Q: The target is bacterial adenylate kinase: MNLIILGPQGSGKGTQAKLLADKYNLNHISTGELIRQEVASNSPFGRALQEKINTGELISDSELFSVLEKTPLNQKNGFILDGTPRNLFQAQELEKVFKRVGVKLDKVVLLTLSHEESLNRMRKRAEIEHRTDDNDEAMQKRLELYQNETVPVIDFYRQQGKVIEVNGTPDIDTVFRDIVSKLEDVKYVS

The starting binder is: QPLTKEEQKALAIAAAEAIAAALKANMERQEERNGGLSDQEYKAYQQQIALIYMDLDDEIDEINQ

Computed backbone of the complex, before any changes:
């Protein structure tokens, strides 16, 4: 079972990815964690990434897909990919990666959350965790960008019949059961 | 010398805020140097800042478990 999980900040996407990985024995692949692991390895590539991080230079899509291709994607039970794609270009390039490594994407789990609820959850989290550098205007701009950049991604996968939409507003257990229910219903379709 | 959950969260927050600050500072330097940013450049910076905060959320949730 090979999954992508999508959702706005505050949707509980990472928590759901872990729960699904545990239930189905999937490799949970976080692209941010893969970058951190490459940096920690102190390889020549990891040192180049660290330099970009330190100076605030952008990590390219090419660099992102380089770390992704180092991860074994063809493991026995499959994977759940978290943090990619973030736009249509990345979704199209990711299809080329899957083809090169010989895997098929089965489903895209889309967690939905209203703009207002996502923003409210981000505000509450920043307060509780004493985050000092992230302000309300910055949060609103990032959510707007997510919505604008993610619509074409969802349409790309929906046209392939791969999207499972789940309401992310309920508690963690309710969302998880709804994801599992929808995944088990579509397993019947060959 | 294992870190407490609160120490792990504090380090994660500090690291994420430092990376986001570096991105913001470089975006501002490029804007000043070039007399503006293209829409594509602005989106790229904002997307990578968004990833930093989304990854931080996931890391904090993992520590809390």
């Amino acid at each position: 079972m090979n999954l992508i999980i999508l959702g706005p900040q505050g949707s509980g996407k990472g928590t759901q990815a872990k729960l699904l990985a545990d239930k189905y024995n999937l490799n949970h692949i976080s692209t941010g964690e893969l970058i951190r692991q490459e940096v920690a390895s102190n390889s020549p590539f990891g040192r180049a990434l660290q330099e970009k991080i330190n100076t605030g230079e952008l990590i390219s899509d090419s660099e992102l897909f380089s770390v992704l291709e180092k991860t074994p994607l063809n493991q026995k039970n499959g994977f759940i990919l978290d943090g990619t794609p973030r736009n249509l270009f990345q979704a199209q390039e990711l299809e080329k990666v899957f083809k090169r490594v010989g895997v098929k994407l089965d489903k895209v789990v889309l967690l939905t959350l209203s703009h207002e609820e996502s923003l409210n959850r981000m505000r509450k989290r920043a307060e509780i965790e004493h985050r000092t550098d992230d302000n309300d205007e910055a949060m609103q701009k990032r959510l707007e960008l997510y919505q604008n950049e993610t619509v074409p991604v969802i349409d790309f996968y929906r046209q392939q019949g791969k999207v499972i939409e789940v309401n992310g507003t309920p508690d963690i257990d309710t969302v998880f059961r709804d994801i599992v229910s929808k995944l088990e219903d579509v397993k019947y379709v060959s | 010398q294992p870190l407490t959950k609160e120490e792990q969260k504090a380090l994660a927050i500090a690291a994420a805020e430092a990376i986001a600050a570096a991105l913001k500072a470089n975006m501002e330097r490029q804007e000043e140097r070039n007399g503006g940013l293209s829409d594509q450049e602005y989106k790229a910076y904002q997307q990578q800042i968004a990833l930093i905060y989304m990854d931080l959320d996931d890391e904090i949730d993992e520590i809390n478990q």

A: Every structure and effect described here comes from computational prediction, not measurement.

Q: Could you check whether Y53P gives the target a stronger partner than the starting binder?

A: Yes, a stronger partner is predicted. In the binder's second helix, tyrosine rests against target D134 and R142. Proline keeps the R142 contact and adds a backbone hydrogen bond to target R131. Proline often strains helices, but here a local backbone adjustment may suit the site. This variant becomes the template, the best design so far and the basis for further substitutions.

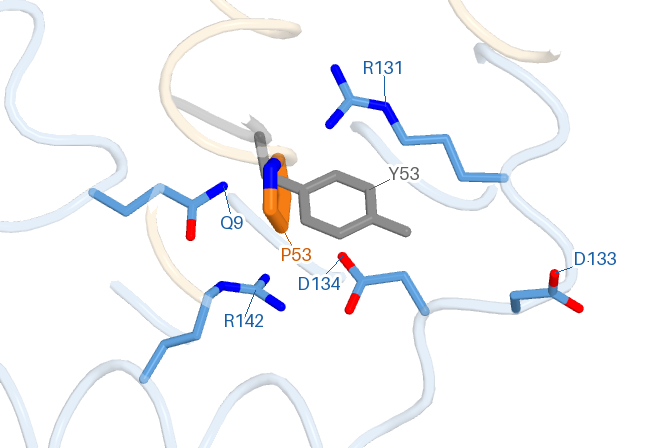
Y53P, with the old side chain gray, the new one orange, and target residues including R131, D134 and R142 blue. Dashes in these pictures mark polar contacts in a single prediction; the text counts only contacts that most of the models share.

Q: Can you help me understand how N26F affects recognition of the target?

A: Predicted recognition suffers greatly. Asparagine, in the first helix, hydrogen-bonds to the backbone of target G56. Phenylalanine touches G56 and E57 but cannot supply that bond, and binder Q47 and Q48 lose hydrogen bonds too. Those losses probably outweigh the new contacts, and the template keeps N26.

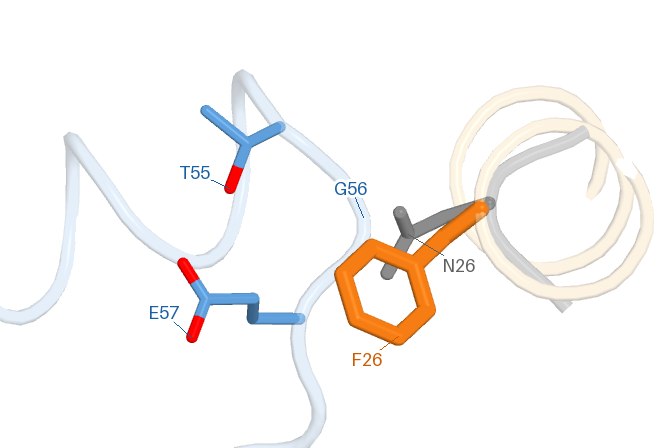
N26F beside target T55, G56 and E57.

Q: Say whether I19W raises binding.

A: It does, in the prediction. Isoleucine in the first helix meets target I53, while the larger tryptophan reaches both I53 and I59, plausibly covering more of this hydrophobic patch. Binder D55 also gains a salt bridge to target R86. W19 joins the template.

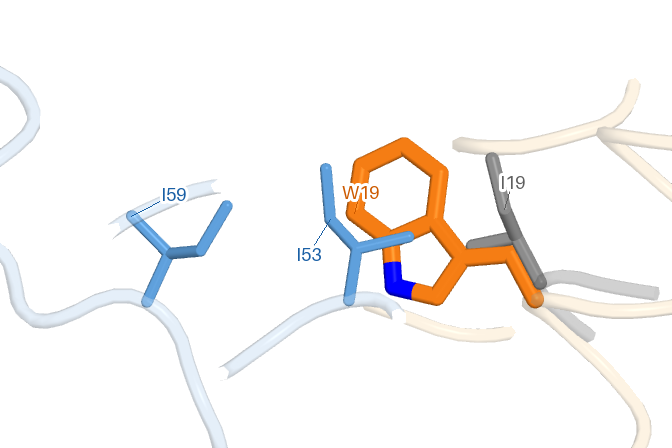
I19W beside target I53 and I59.

Q: Is binding diminished in the variant with Q47D, Q48L and A50E?

A: Yes, predicted binding is sharply diminished. All three sit in the second helix. D47 hydrogen-bonds to target N87 but brings a negative charge near target E149. L48 loses glutamine's bond to the target's I59 backbone, and E50 only grazes target R142, where alanine fits closely. Any of these could contribute, and none is kept.

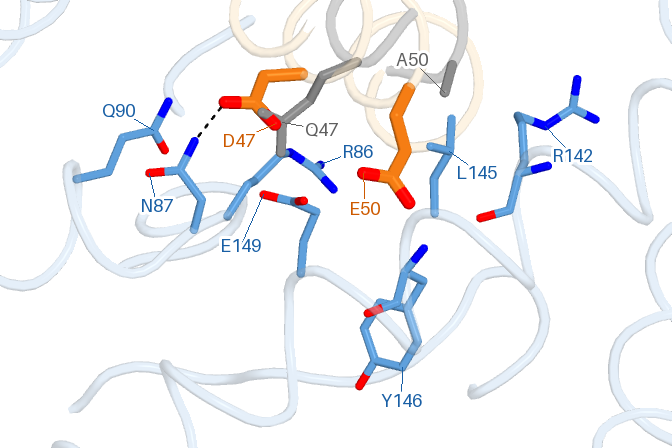
Q47D and A50E near target N87, R142, L145 and E149.

Q: Would E17R, L23K and E62Q together help or hurt the interaction?

A: They are predicted to hurt badly. R17 trades hydrogen bonds with target T132 for a salt bridge to E129, K23 loses leucine's contact with target G56, and Q62 gives up the salt bridge to target K18. The binder also shifts on the target, so the cause cannot be assigned to one substitution. The template stands.

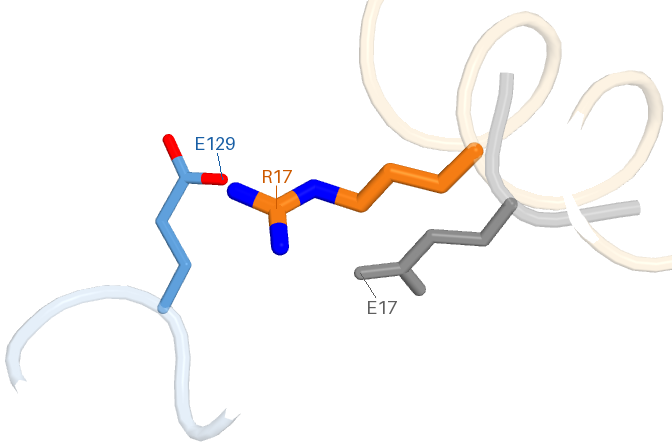
E17R near target E129, with the old binder overlaid on the new pose.

Q: Does M54E give the target a stronger partner than the template?

A: No, the modelled partner is equivalent. Both side chains touch target Q9 from the second helix, and glutamate adds salt bridges to target K13 and R86. The cost of stripping water from these charges may offset their attraction. The template keeps M54.

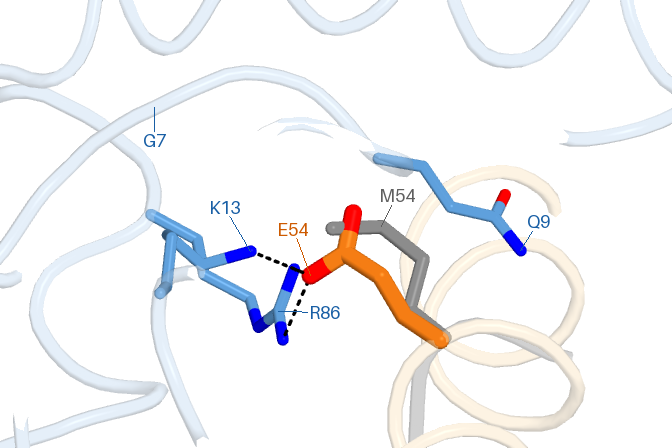
M54E among target Q9, K13 and R86.

Q: I wonder what A22Y does to recognition.

A: Recognition is expected to suffer. Alanine in the first helix only brushes target I53 through G56. Tyrosine settles against N54, while binder Q46 loses contact with target L145. The bulky ring may disturb the fit, though the contacts do not settle this. A22 stays.

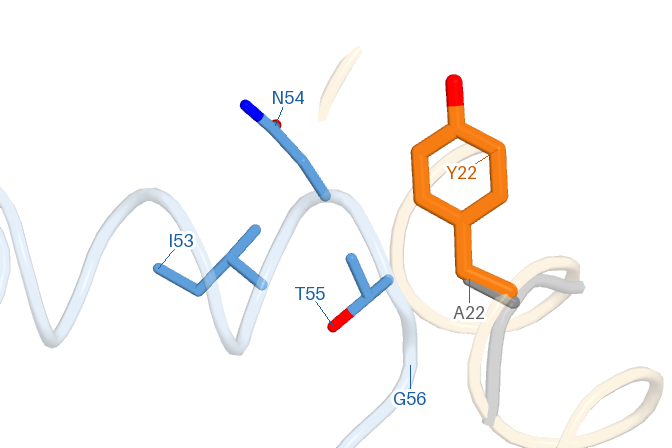
A22Y beside target I53, N54, T55 and G56.

Q: Does D55W raise binding?

A: It doesn't; computed binding is flat. This second-helix position exchanges a salt bridge with target R86 for packing against target T31, G32 and I35, apparently an even trade. The substitution is not carried forward.

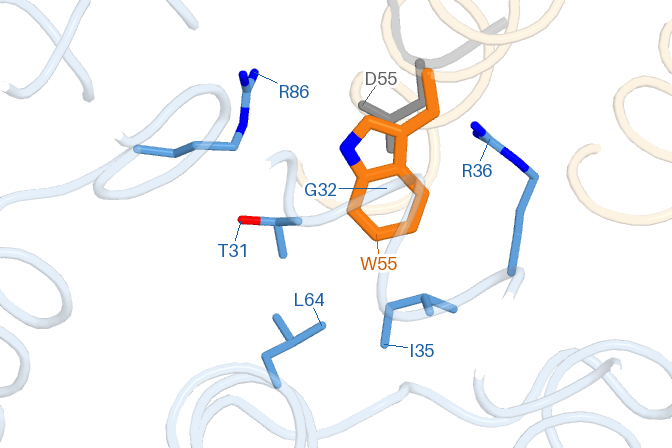
D55W near target T31, G32, I35 and R86.

Q: Is binding diminished with D61S?

A: No, it is predicted to be undiminished. Near the end of the second helix, aspartate's salt bridge to target R125 becomes a hydrogen bond from serine, suggesting that a neutral polar partner suffices. With no gain, the template retains D61.

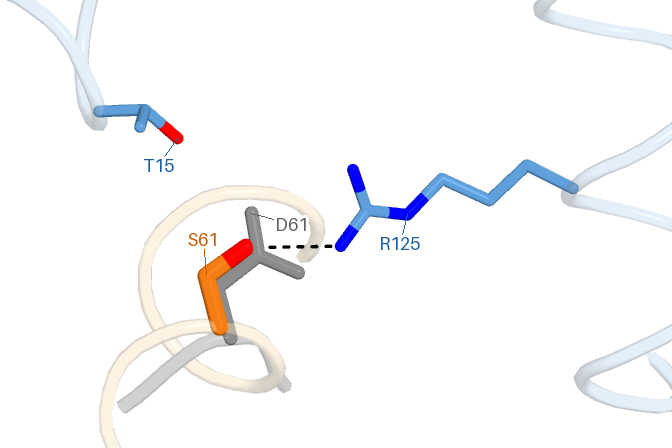
D61S near target T15 and R125.

Q: Would K43H help or hurt?

A: Neither, really, according to the prediction. Lysine, early in the second helix, scarcely reaches target E149, whereas histidine lies against it and forms a hydrogen bond. That bond may be little better than one to water. K43 stays.

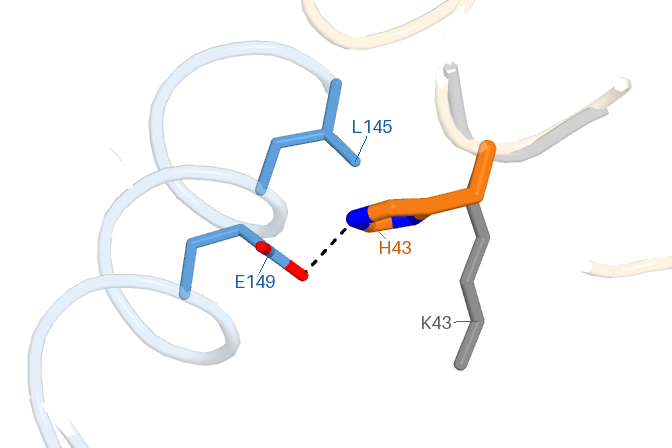
K43H beside target L145 and E149.

Q: Could you check whether D61P makes a stronger partner?

A: No, the prediction is a far weaker one. The salt bridge to target R125 disappears, the binder shifts, and its I13 and E17 lose contacts with target E129 and T132, respectively. Since serine is tolerated, losing the charge is unlikely to explain this alone. Proline offers no polar side chain and may distort the helix here. It is not kept.

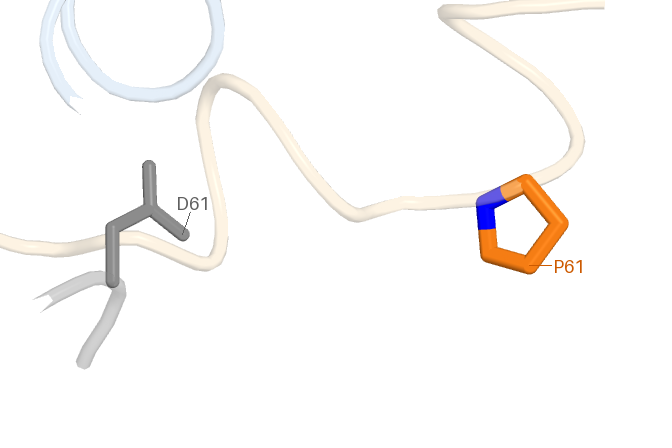
D61P, with the old binder overlaid on the new pose and no target residue near enough to draw.

Q: How does Q48N affect recognition?

A: Modelled recognition suffers. Asparagine still touches target L58 but loses the hydrogen bond to the I59 backbone, probably because its amide sits on a chain one carbon shorter. Binder A44 and Q46 also lose packing. The template keeps Q48.

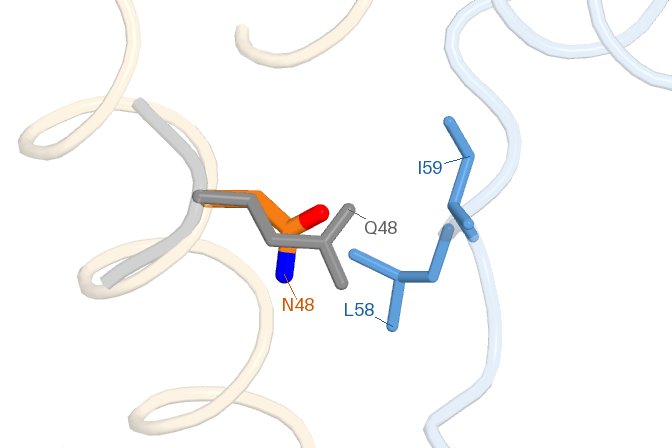
Q48N beside target L58 and I59.

Q: Say whether combining W19L, Y45W and E59F raises binding.

A: It doesn't; it lowers predicted binding steeply. L19 only skims target I53, where tryptophan spans I53 and I59. In the second helix, W45 meets target L58 as tyrosine does, while binder F59 loses glutamate's salt bridge to target R36 and finds no lasting contact. Lost packing and lost charge pairing may both matter. The template is unchanged.

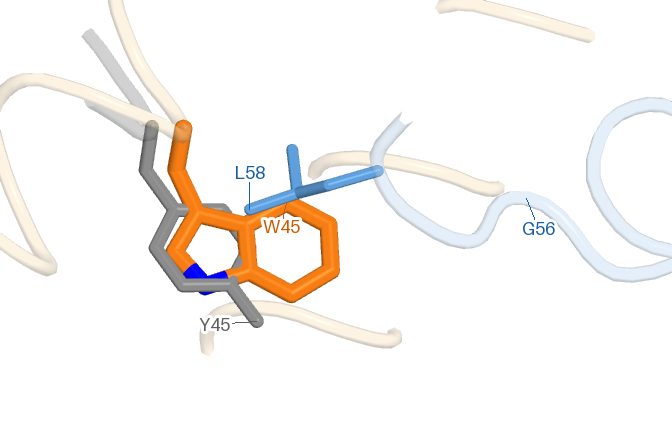
Y45W beside target G56 and L58.

Q: Is binding diminished in the P53Q variant?

A: Yes, computed binding is diminished. Glutamine hydrogen-bonds to target R142 instead of packing against it, and the backbone bond to target R131 goes. Proline and tyrosine both lie against R142, so a ring may suit this spot. The template keeps P53.

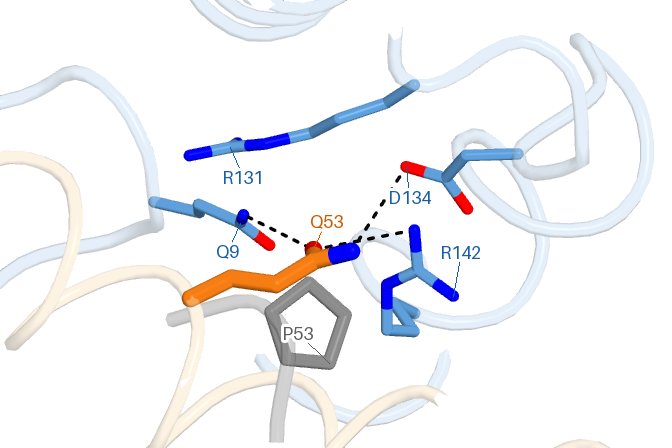
P53Q near target R131, D134 and R142.

Q: Would I49F, P53Y and M54E together help or hurt?

A: They are predicted to help, and all three enter the template. In the second helix, I49 has no stable contact, whereas F49 lies against target R142. Y53 gives up the backbone bond to target R131 but touches D134 and R142, and E54 pairs with target K13 and R86. Aromatic rings suit arginine's flat charged group, which may explain the gain. M54E alone is neutral and proline beats tyrosine in the starting binder, but I49F is never tried alone, so the credit belongs to the combination.

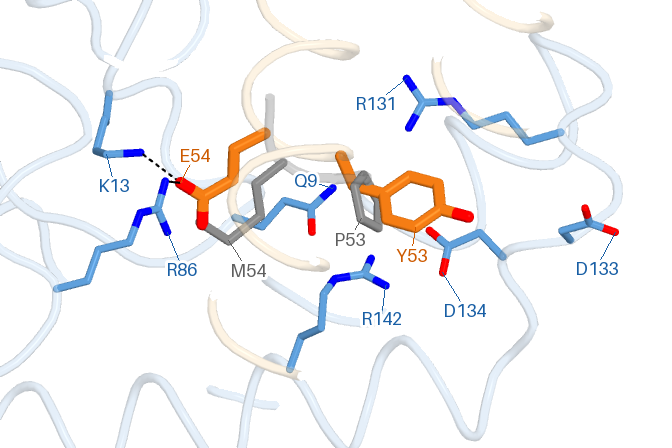
P53Y and M54E among target Q9, K13, R86, D134 and R142.

Q: Which design is best overall?

A: The one from that trial, predicted to bind far better than the start. It differs by I19W, I49F and M54E: QPLTKEEQKALAIAAAEAWAAALKANMERQEERNGGLSDQEYKAYQQQFALIYEDLDDEIDEINQ

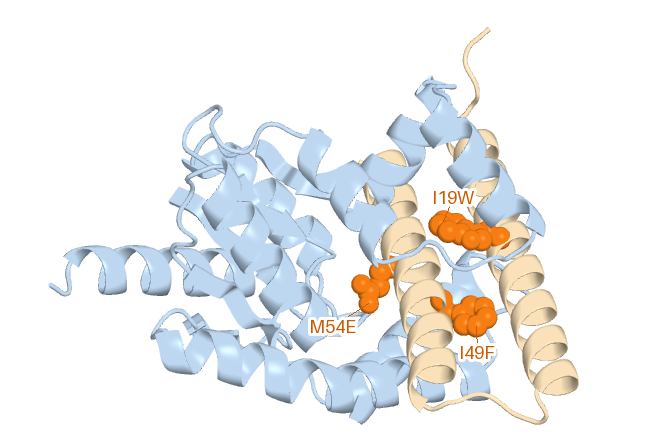
The final complex, with the target pale blue, the binder pale orange, and side chains that differ from the start as orange spheres.

Q: What does this target want from a binder?

A: The predictions favor a large aromatic at binder position 19 against target I53 and I59, and rings at 49 and 53 against target R142, in combination with binder E54. They also favor amides that reach the target's backbone: N26 to G56, and Q48 to I59.

Acidic binder residues meet the target's basic ones, with E54 at K13 and R86, D55 and E59 at R36, D57 at R125 and R131, and E62 at K18. Yet an extra salt bridge is no guarantee of improvement, and position 55 tolerates tryptophan, as 61 does serine. Binder E17, bonded to target T132, looks worth keeping, though its role is not isolated.

The predictions disfavor bulky rings at 22 and 26, a shorter amide at 48, glutamine in place of proline at 53, and proline at 61.